Designing a minibinder against the thioesterase THEM4

How can a small protein hold on to a surface that mixes exposed backbone, oily side chains and charged groups? Each polar group it buries gives up water and needs a new partner, while each nonpolar patch needs a matching shape. That is the problem at this site on acyl-coenzyme A thioesterase THEM4 from Gordonia.

Target sequence: MTAVAPESTDTETLTWNDAFGPTTAADDPFADLTRAVSELQEAFTRCRPDRHSALDAAAQLRRVTKQLRAQEVSEDDQLAGRLWSRPGRGQTMAPALTIDEVTDEHAVGRVTVGRFHSGRYALNGGVTPLIFDEILSRLGNSGGRAWGRTASLTVDYRSPAPLHVELTVTADVVGHDGRKRYLRGAITHADVLIAQAHGLWIATRPEYLCAPTDLIDEGGHA

Starting binder, 64 residues: MSKASVIVEVDKDGKPTVRTKSSPDEIEELKEKFKEIIDTYDFTHEQREFLRYAEYRFVRRFEQ

All structures and binding effects here are computed predictions, with no experimental measurement behind them. In the starting model, the binder's second strand pairs with target residues Asp10 to Leu14, and its second helix lies across the neighbouring surface. Each mutant carries replacements in the parent, the best binder so far.

1. Binder Gln47 grazes target Leu209 and Cys210, while Arg52, also in the second helix, hydrogen-bonds to the backbone of target Asp76 and forms a salt bridge with Asp77. What does Q47M/R52N do? Result: The mutant is predicted to bind worse, and its placement is uncertain. Short, neutral asparagine cannot keep the salt bridge, a plausible cost, though Met47 may contribute.

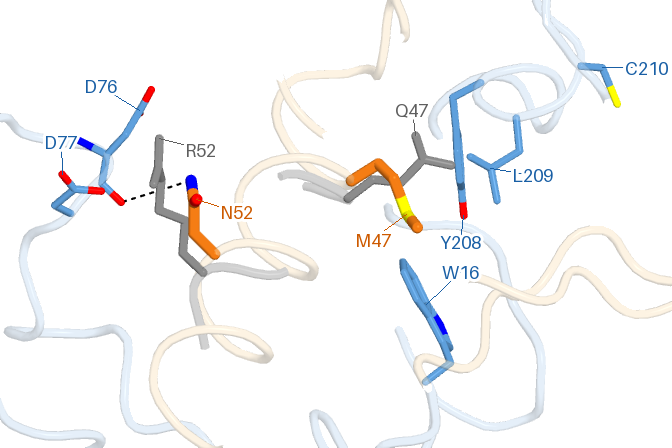
Q47M/R52N near target Asp76, Asp77, Leu209 and Cys210, with old side chains gray, new ones orange and target residues blue. Throughout, dashed lines are the polar contacts of just the one model drawn; some don't hold up in repeat predictions, and the text doesn't count them.

2. Suppose binder position 52 keeps its charge beside target Asp77, while loop residue Thr44, which rests on target Leu209, turns nonpolar. How does T44I/R52K fare? Result: Predicted affinity falls steeply, and no reliable pose emerges. Lysine may lack the hydrogen-bonding geometry of arginine, but Ile44 could equally be responsible.

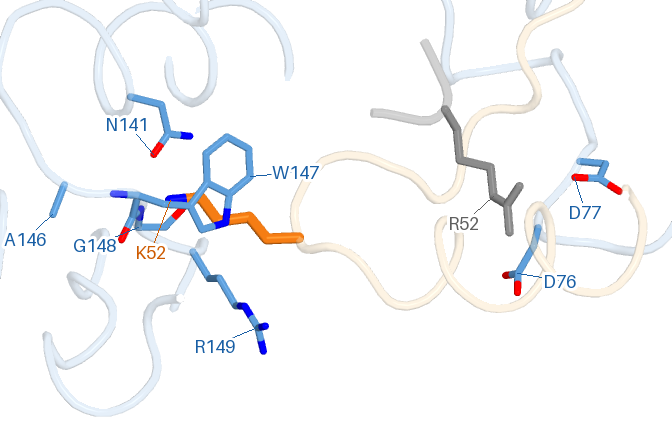
R52K overlaid on the parent's pose, near target Asp76 and Asp77.

3. In the binder's second helix, Phe50 nestles against target Leu14, Thr15, Trp16 and Ala19, and Arg60 meets target Asp28. What follows from F50M/R60N? Result: This pair is far inferior by the score and cannot be placed with confidence. Flexible methionine may fill the nonpolar patch less well than a ring, although neither replacement is tested alone.

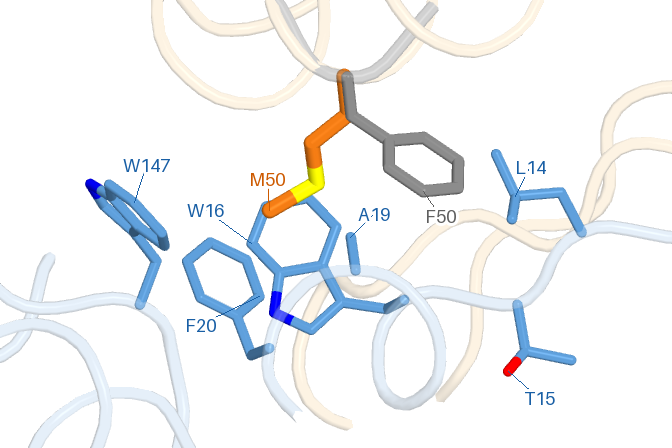
F50M overlaid on the parent's pose, among target Leu14, Trp16, Ala19 and Phe20.

4. Binder Ser23 brushes target Ser8 and Thr9, binder Lys33 brushes target Glu218 and Gly219, and binder Arg61 forms salt bridges with target Asp10 and Glu12. What about S23A/K33R/R61T? Result: Predicted affinity is about unchanged, so the parent stays. The pose shifts, Ala23 keeps its light contacts, and Arg33 and Thr61 find no steady partner. The salt bridges seem dispensable here, perhaps because water competes for them.

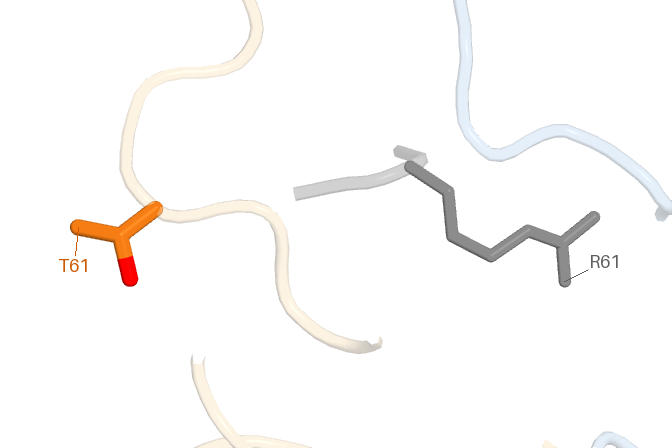
R61T, with the parent overlaid on the mutant's pose.

5. Ile7, in the binder's first strand, has no lasting target contact, whereas Phe50 occupies the patch around target Leu14 and Trp16. What happens with I7L/F50R? Result: Binding is predicted to weaken greatly, with no dependable pose. Burying a charge among nonpolar groups is the likely cost, though Leu7 is not cleared.

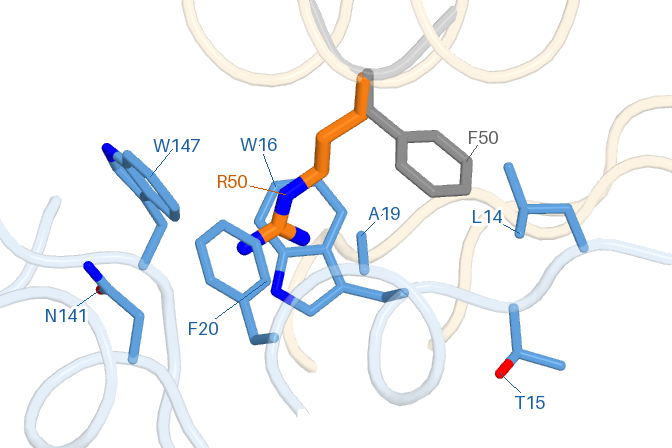
F50R overlaid on the parent's pose, beside target Leu14, Trp16 and Phe20.

6. Binder Val8 touches target Leu215, and binder Tyr56 lies on target Leu79 and Leu83 while hydrogen-bonding to Asp28. Where does V8P/Y56F lead? Result: The mutant is predicted to bind far worse, and its position is unresolved. Proline may disrupt the first strand, and phenylalanine lacks the hydrogen-bonding hydroxyl; either could explain the loss.

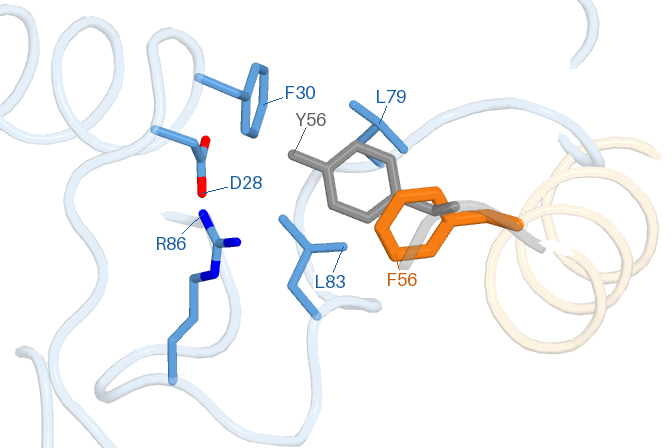
Y56F overlaid on the parent's pose, near target Asp28, Phe30, Leu79 and Leu83.

7. Arg19, on the binder's pairing strand, leans on target Thr13. Tyr53, on its second helix, contacts target Leu14, Leu83 and Trp84 and hydrogen-bonds to Ser85. What comes of R19T/Y53E? Result: Predicted affinity rises, and this becomes the parent. Thr19 hydrogen-bonds to target Thr13, while Glu53 bonds to target Ser85 and the backbone of Trp84 and Ser85. A carboxylate suits backbone NH groups, and together the new bonds may outweigh contacts lost with target Cys210 and Leu215.

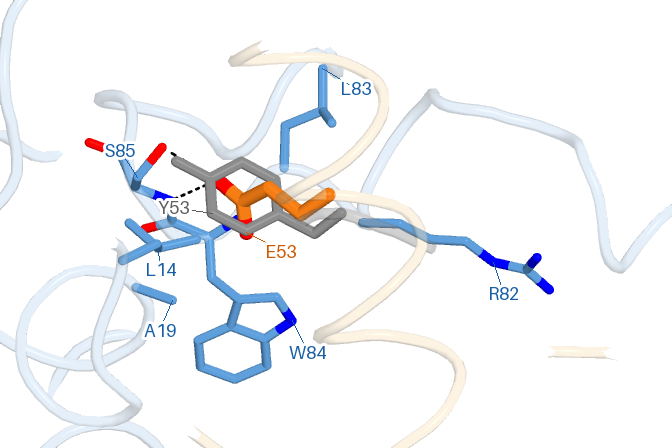
Y53E beside target Leu83, Trp84 and Ser85.

8. Binder Val18 pairs through its backbone with target Leu14, and His45, at the start of the second helix, skims target Asp76. How does V18A/H45F compare? Result: It is superior by the score, and both replacements are carried forward. Ala18 keeps the backbone bond, Phe45 has no steady partner in this model, and binder Thr20 now rests on target Glu12. These contacts do not clearly explain the gain.

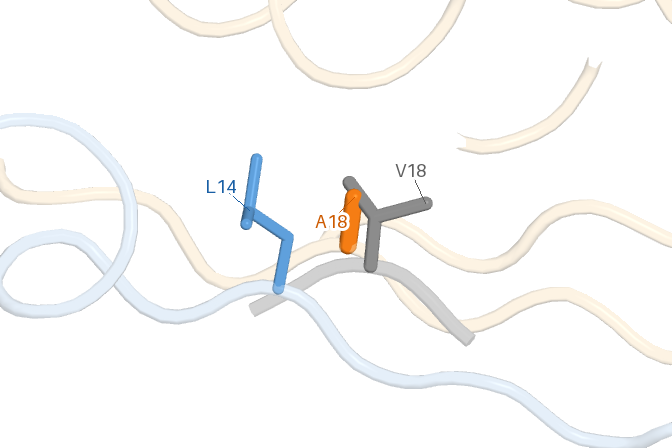
V18A opposite target Leu14.

9. Binder loop residue Asp13 just reaches target Gly144, while binder Ile37 and Phe45 make no consistent target contact. What should we expect of D13R/I37Y/F45I? Result: Predicted affinity drops sharply, leaving no trustworthy pose. Bulky Tyr37 might disturb the packing of the binder's first helix, but the cause cannot be assigned.

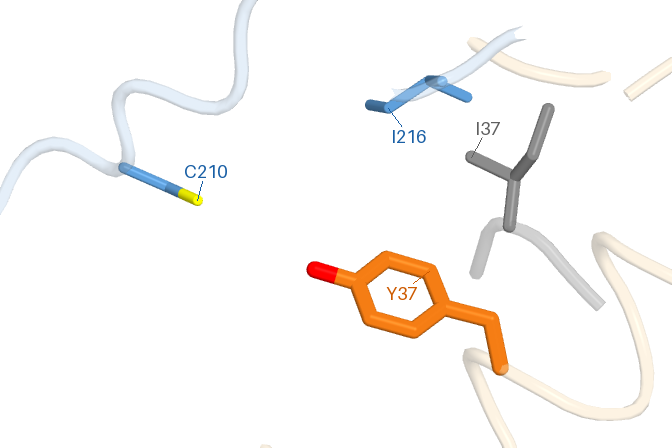
I37Y overlaid on the parent's pose, with target Cys210 and Ile216.

10. Binder Thr17 lightly touches target Thr13 to Thr15. Binder Glu46 lies against target Trp147, hydrogen-bonds to it and forms a salt bridge with Arg149. What is the effect of T17I/E46Q? Result: The pair is predicted to weaken binding greatly. Ile17 remains peripheral, and Gln46 contacts target Trp16, Trp147 and the Arg145 backbone. The pose shifts and loses packing against target Thr9, Glu12 and Thr13, possibly because the charge at binder position 46 helps set the alignment.

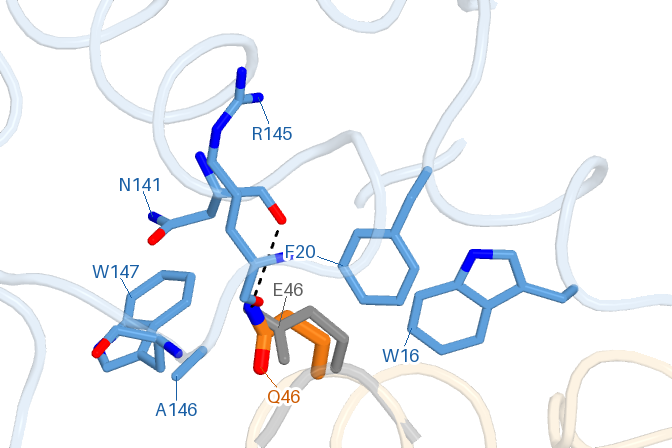
E46Q near target Trp16, Arg145 and Trp147, with the parent overlaid on the mutant's pose.

11. Val6, in the binder's first strand, grazes target Ile216 and Asp217, and binder loop residue Asp42 grazes target Cys210. What does V6K/D42I bring? Result: By the score it is far inferior, and no convincing complex is found. Such faint contacts explain little, so the replacements may instead unsettle the binder's fold.

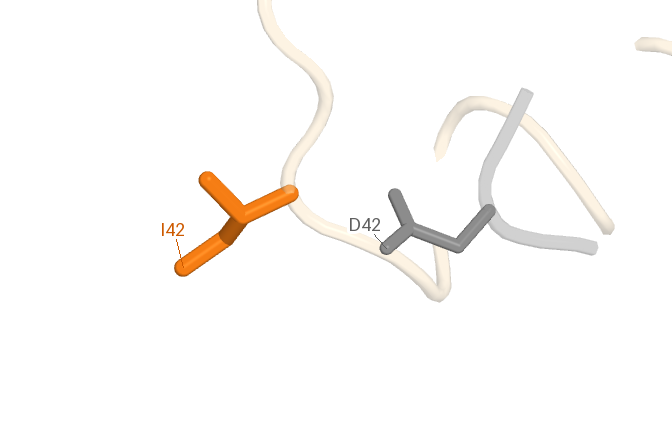
D42I overlaid on the parent's pose.

12. In the current parent, Arg60 forms a salt bridge with target Asp28 and sits near target Arg86. Which way does R60S go? Result: The mutant is predicted to bind better and becomes the parent. Ser60 scarcely reaches target Asp28, and binder Glu53 regains a hydrogen bond to the target Ser85 backbone. Relief of repulsion between the arginines probably outweighs the lost bridge. That also makes F50M the likelier culprit in mutant 3.

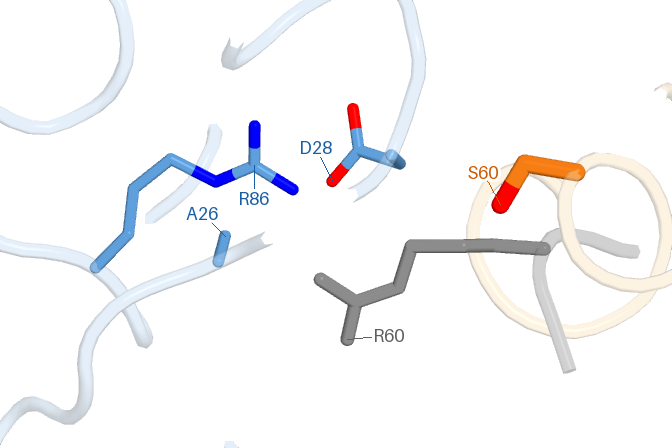
R60S with target Ala26, Asp28 and Arg86.

13. Binder loop residue Ser23 still brushes target Ser8 and Thr9, and binder Phe45 now rests against target Trp147. How does S23N/F45N turn out? Result: Predicted affinity falls. Asn23 makes only glancing contacts, and Asn45 has no steady partner. Binder Glu46 gains a hydrogen bond to target Trp147 but leaves Trp16, and packing on target Glu12 is reduced. Lost aromatic contact is a reasonable, unproven explanation.

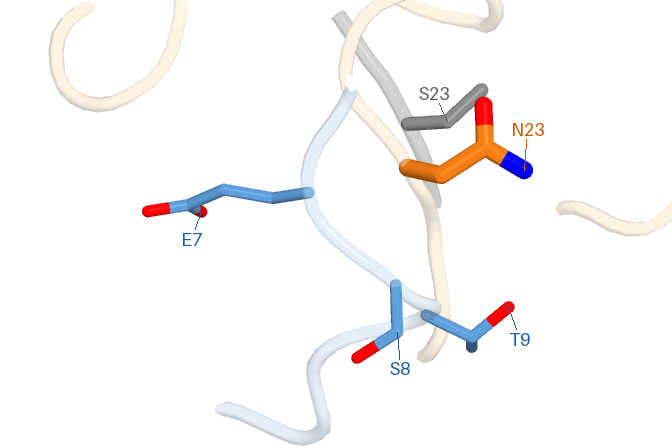
S23N beside target Glu7, Ser8 and Thr9.

14. Lys15, on the binder's pairing strand, lies against target Trp16. What does K15T do alone? Result: It is predicted to weaken binding severely. Thr15 still touches the same tryptophan, so the contacts do not account for the loss. Lysine's long chain or its charge may supply something threonine cannot.

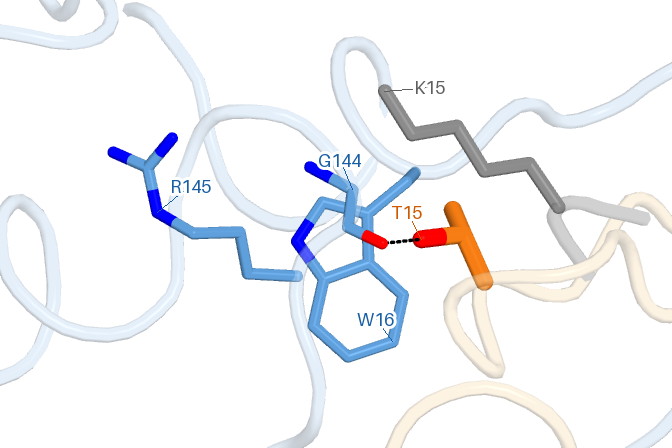
K15T near target Trp16, Gly144 and Arg145.

15. Binder Ser5 has no regular target partner, binder Pro16 touches target Trp16, and binder Phe62 touches target Asp10. What happens with S5E/P16L/F62L? Result: The trio is predicted to strengthen binding and is kept. Leu16 both contacts target Trp16 and forms a backbone hydrogen bond with it, while binder Gln47 and Glu49 gain contacts with target Trp16 and Arg82, respectively. Glu5 sits near the like-charged target Asp217, and Leu62 hardly meets Asp10. Leucine has the backbone NH that proline lacks, so longer strand pairing is a plausible cause, though it is not isolated.

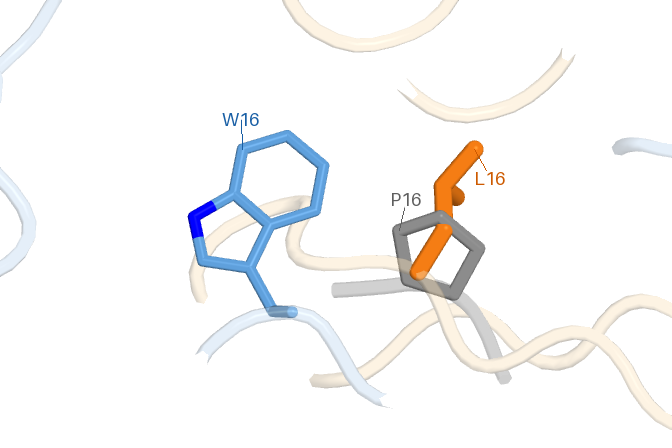
P16L against target Trp16.

16. Binder Ser22 pairs through its backbone with target Asp10, and binder Glu46 lies against target Trp16 and Trp147. What do we get from S22A/E46M? Result: This mutant is predicted to bind far worse, with no settled pose. Alanine can still make backbone bonds, so suspicion falls on losing Glu46, as in mutant 10, although both cases involve a second replacement.

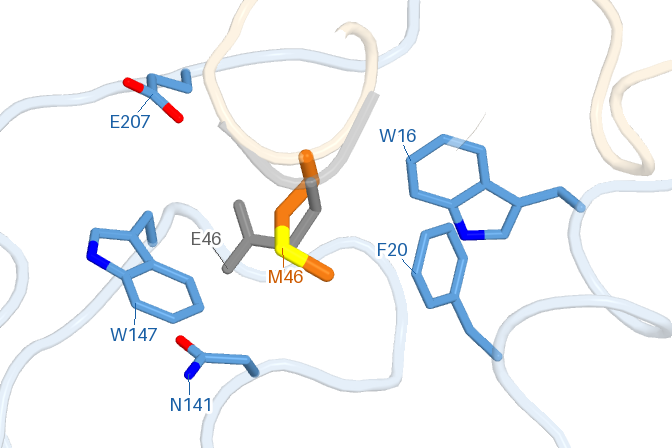
E46M among target Trp16, Phe20, Asn141 and Trp147.

The best design is mutant 15, which carries S5E/P16L/V18A/R19T/H45F/Y53E/R60S/F62L. It is predicted to bind far better than the starting binder, and its interface is modelled with confidence.

Final sequence: MSKAEVIVEVDKDGKLTATTKSSPDEIEELKEKFKEIIDTYDFTFEQREFLREAEYRFVSRLEQ

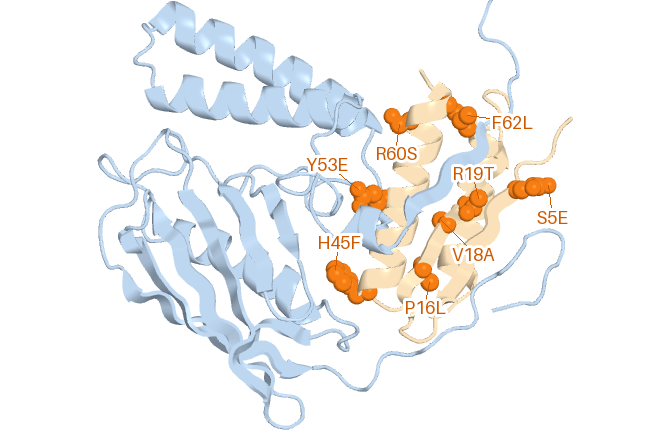
The final complex, with the target pale blue, the binder pale orange and side chains that differ from the start as orange spheres.

What, then, does this target want? The predictions favor a binder strand whose backbone at positions 16, 18, 20 and 22 pairs with target Trp16, Leu14, Glu12 and Asp10, with lysine at 15 and a small hydrogen-bonding residue at 19. On the binder's helix, they favor aromatic rings at 45, 50 and 56, glutamate at 46 by the target's tryptophans, arginine at 52 by target Asp76, glutamate at 53 by target Ser85, and a small neutral residue at 60.

They disfavor threonine at binder position 15 and arginine at 60, the only preferences tested singly. More tentatively, they argue against proline in the strands, charge or a flexible chain at 50, neutral residues at 46, and assuming that a residue with little target contact is free to change.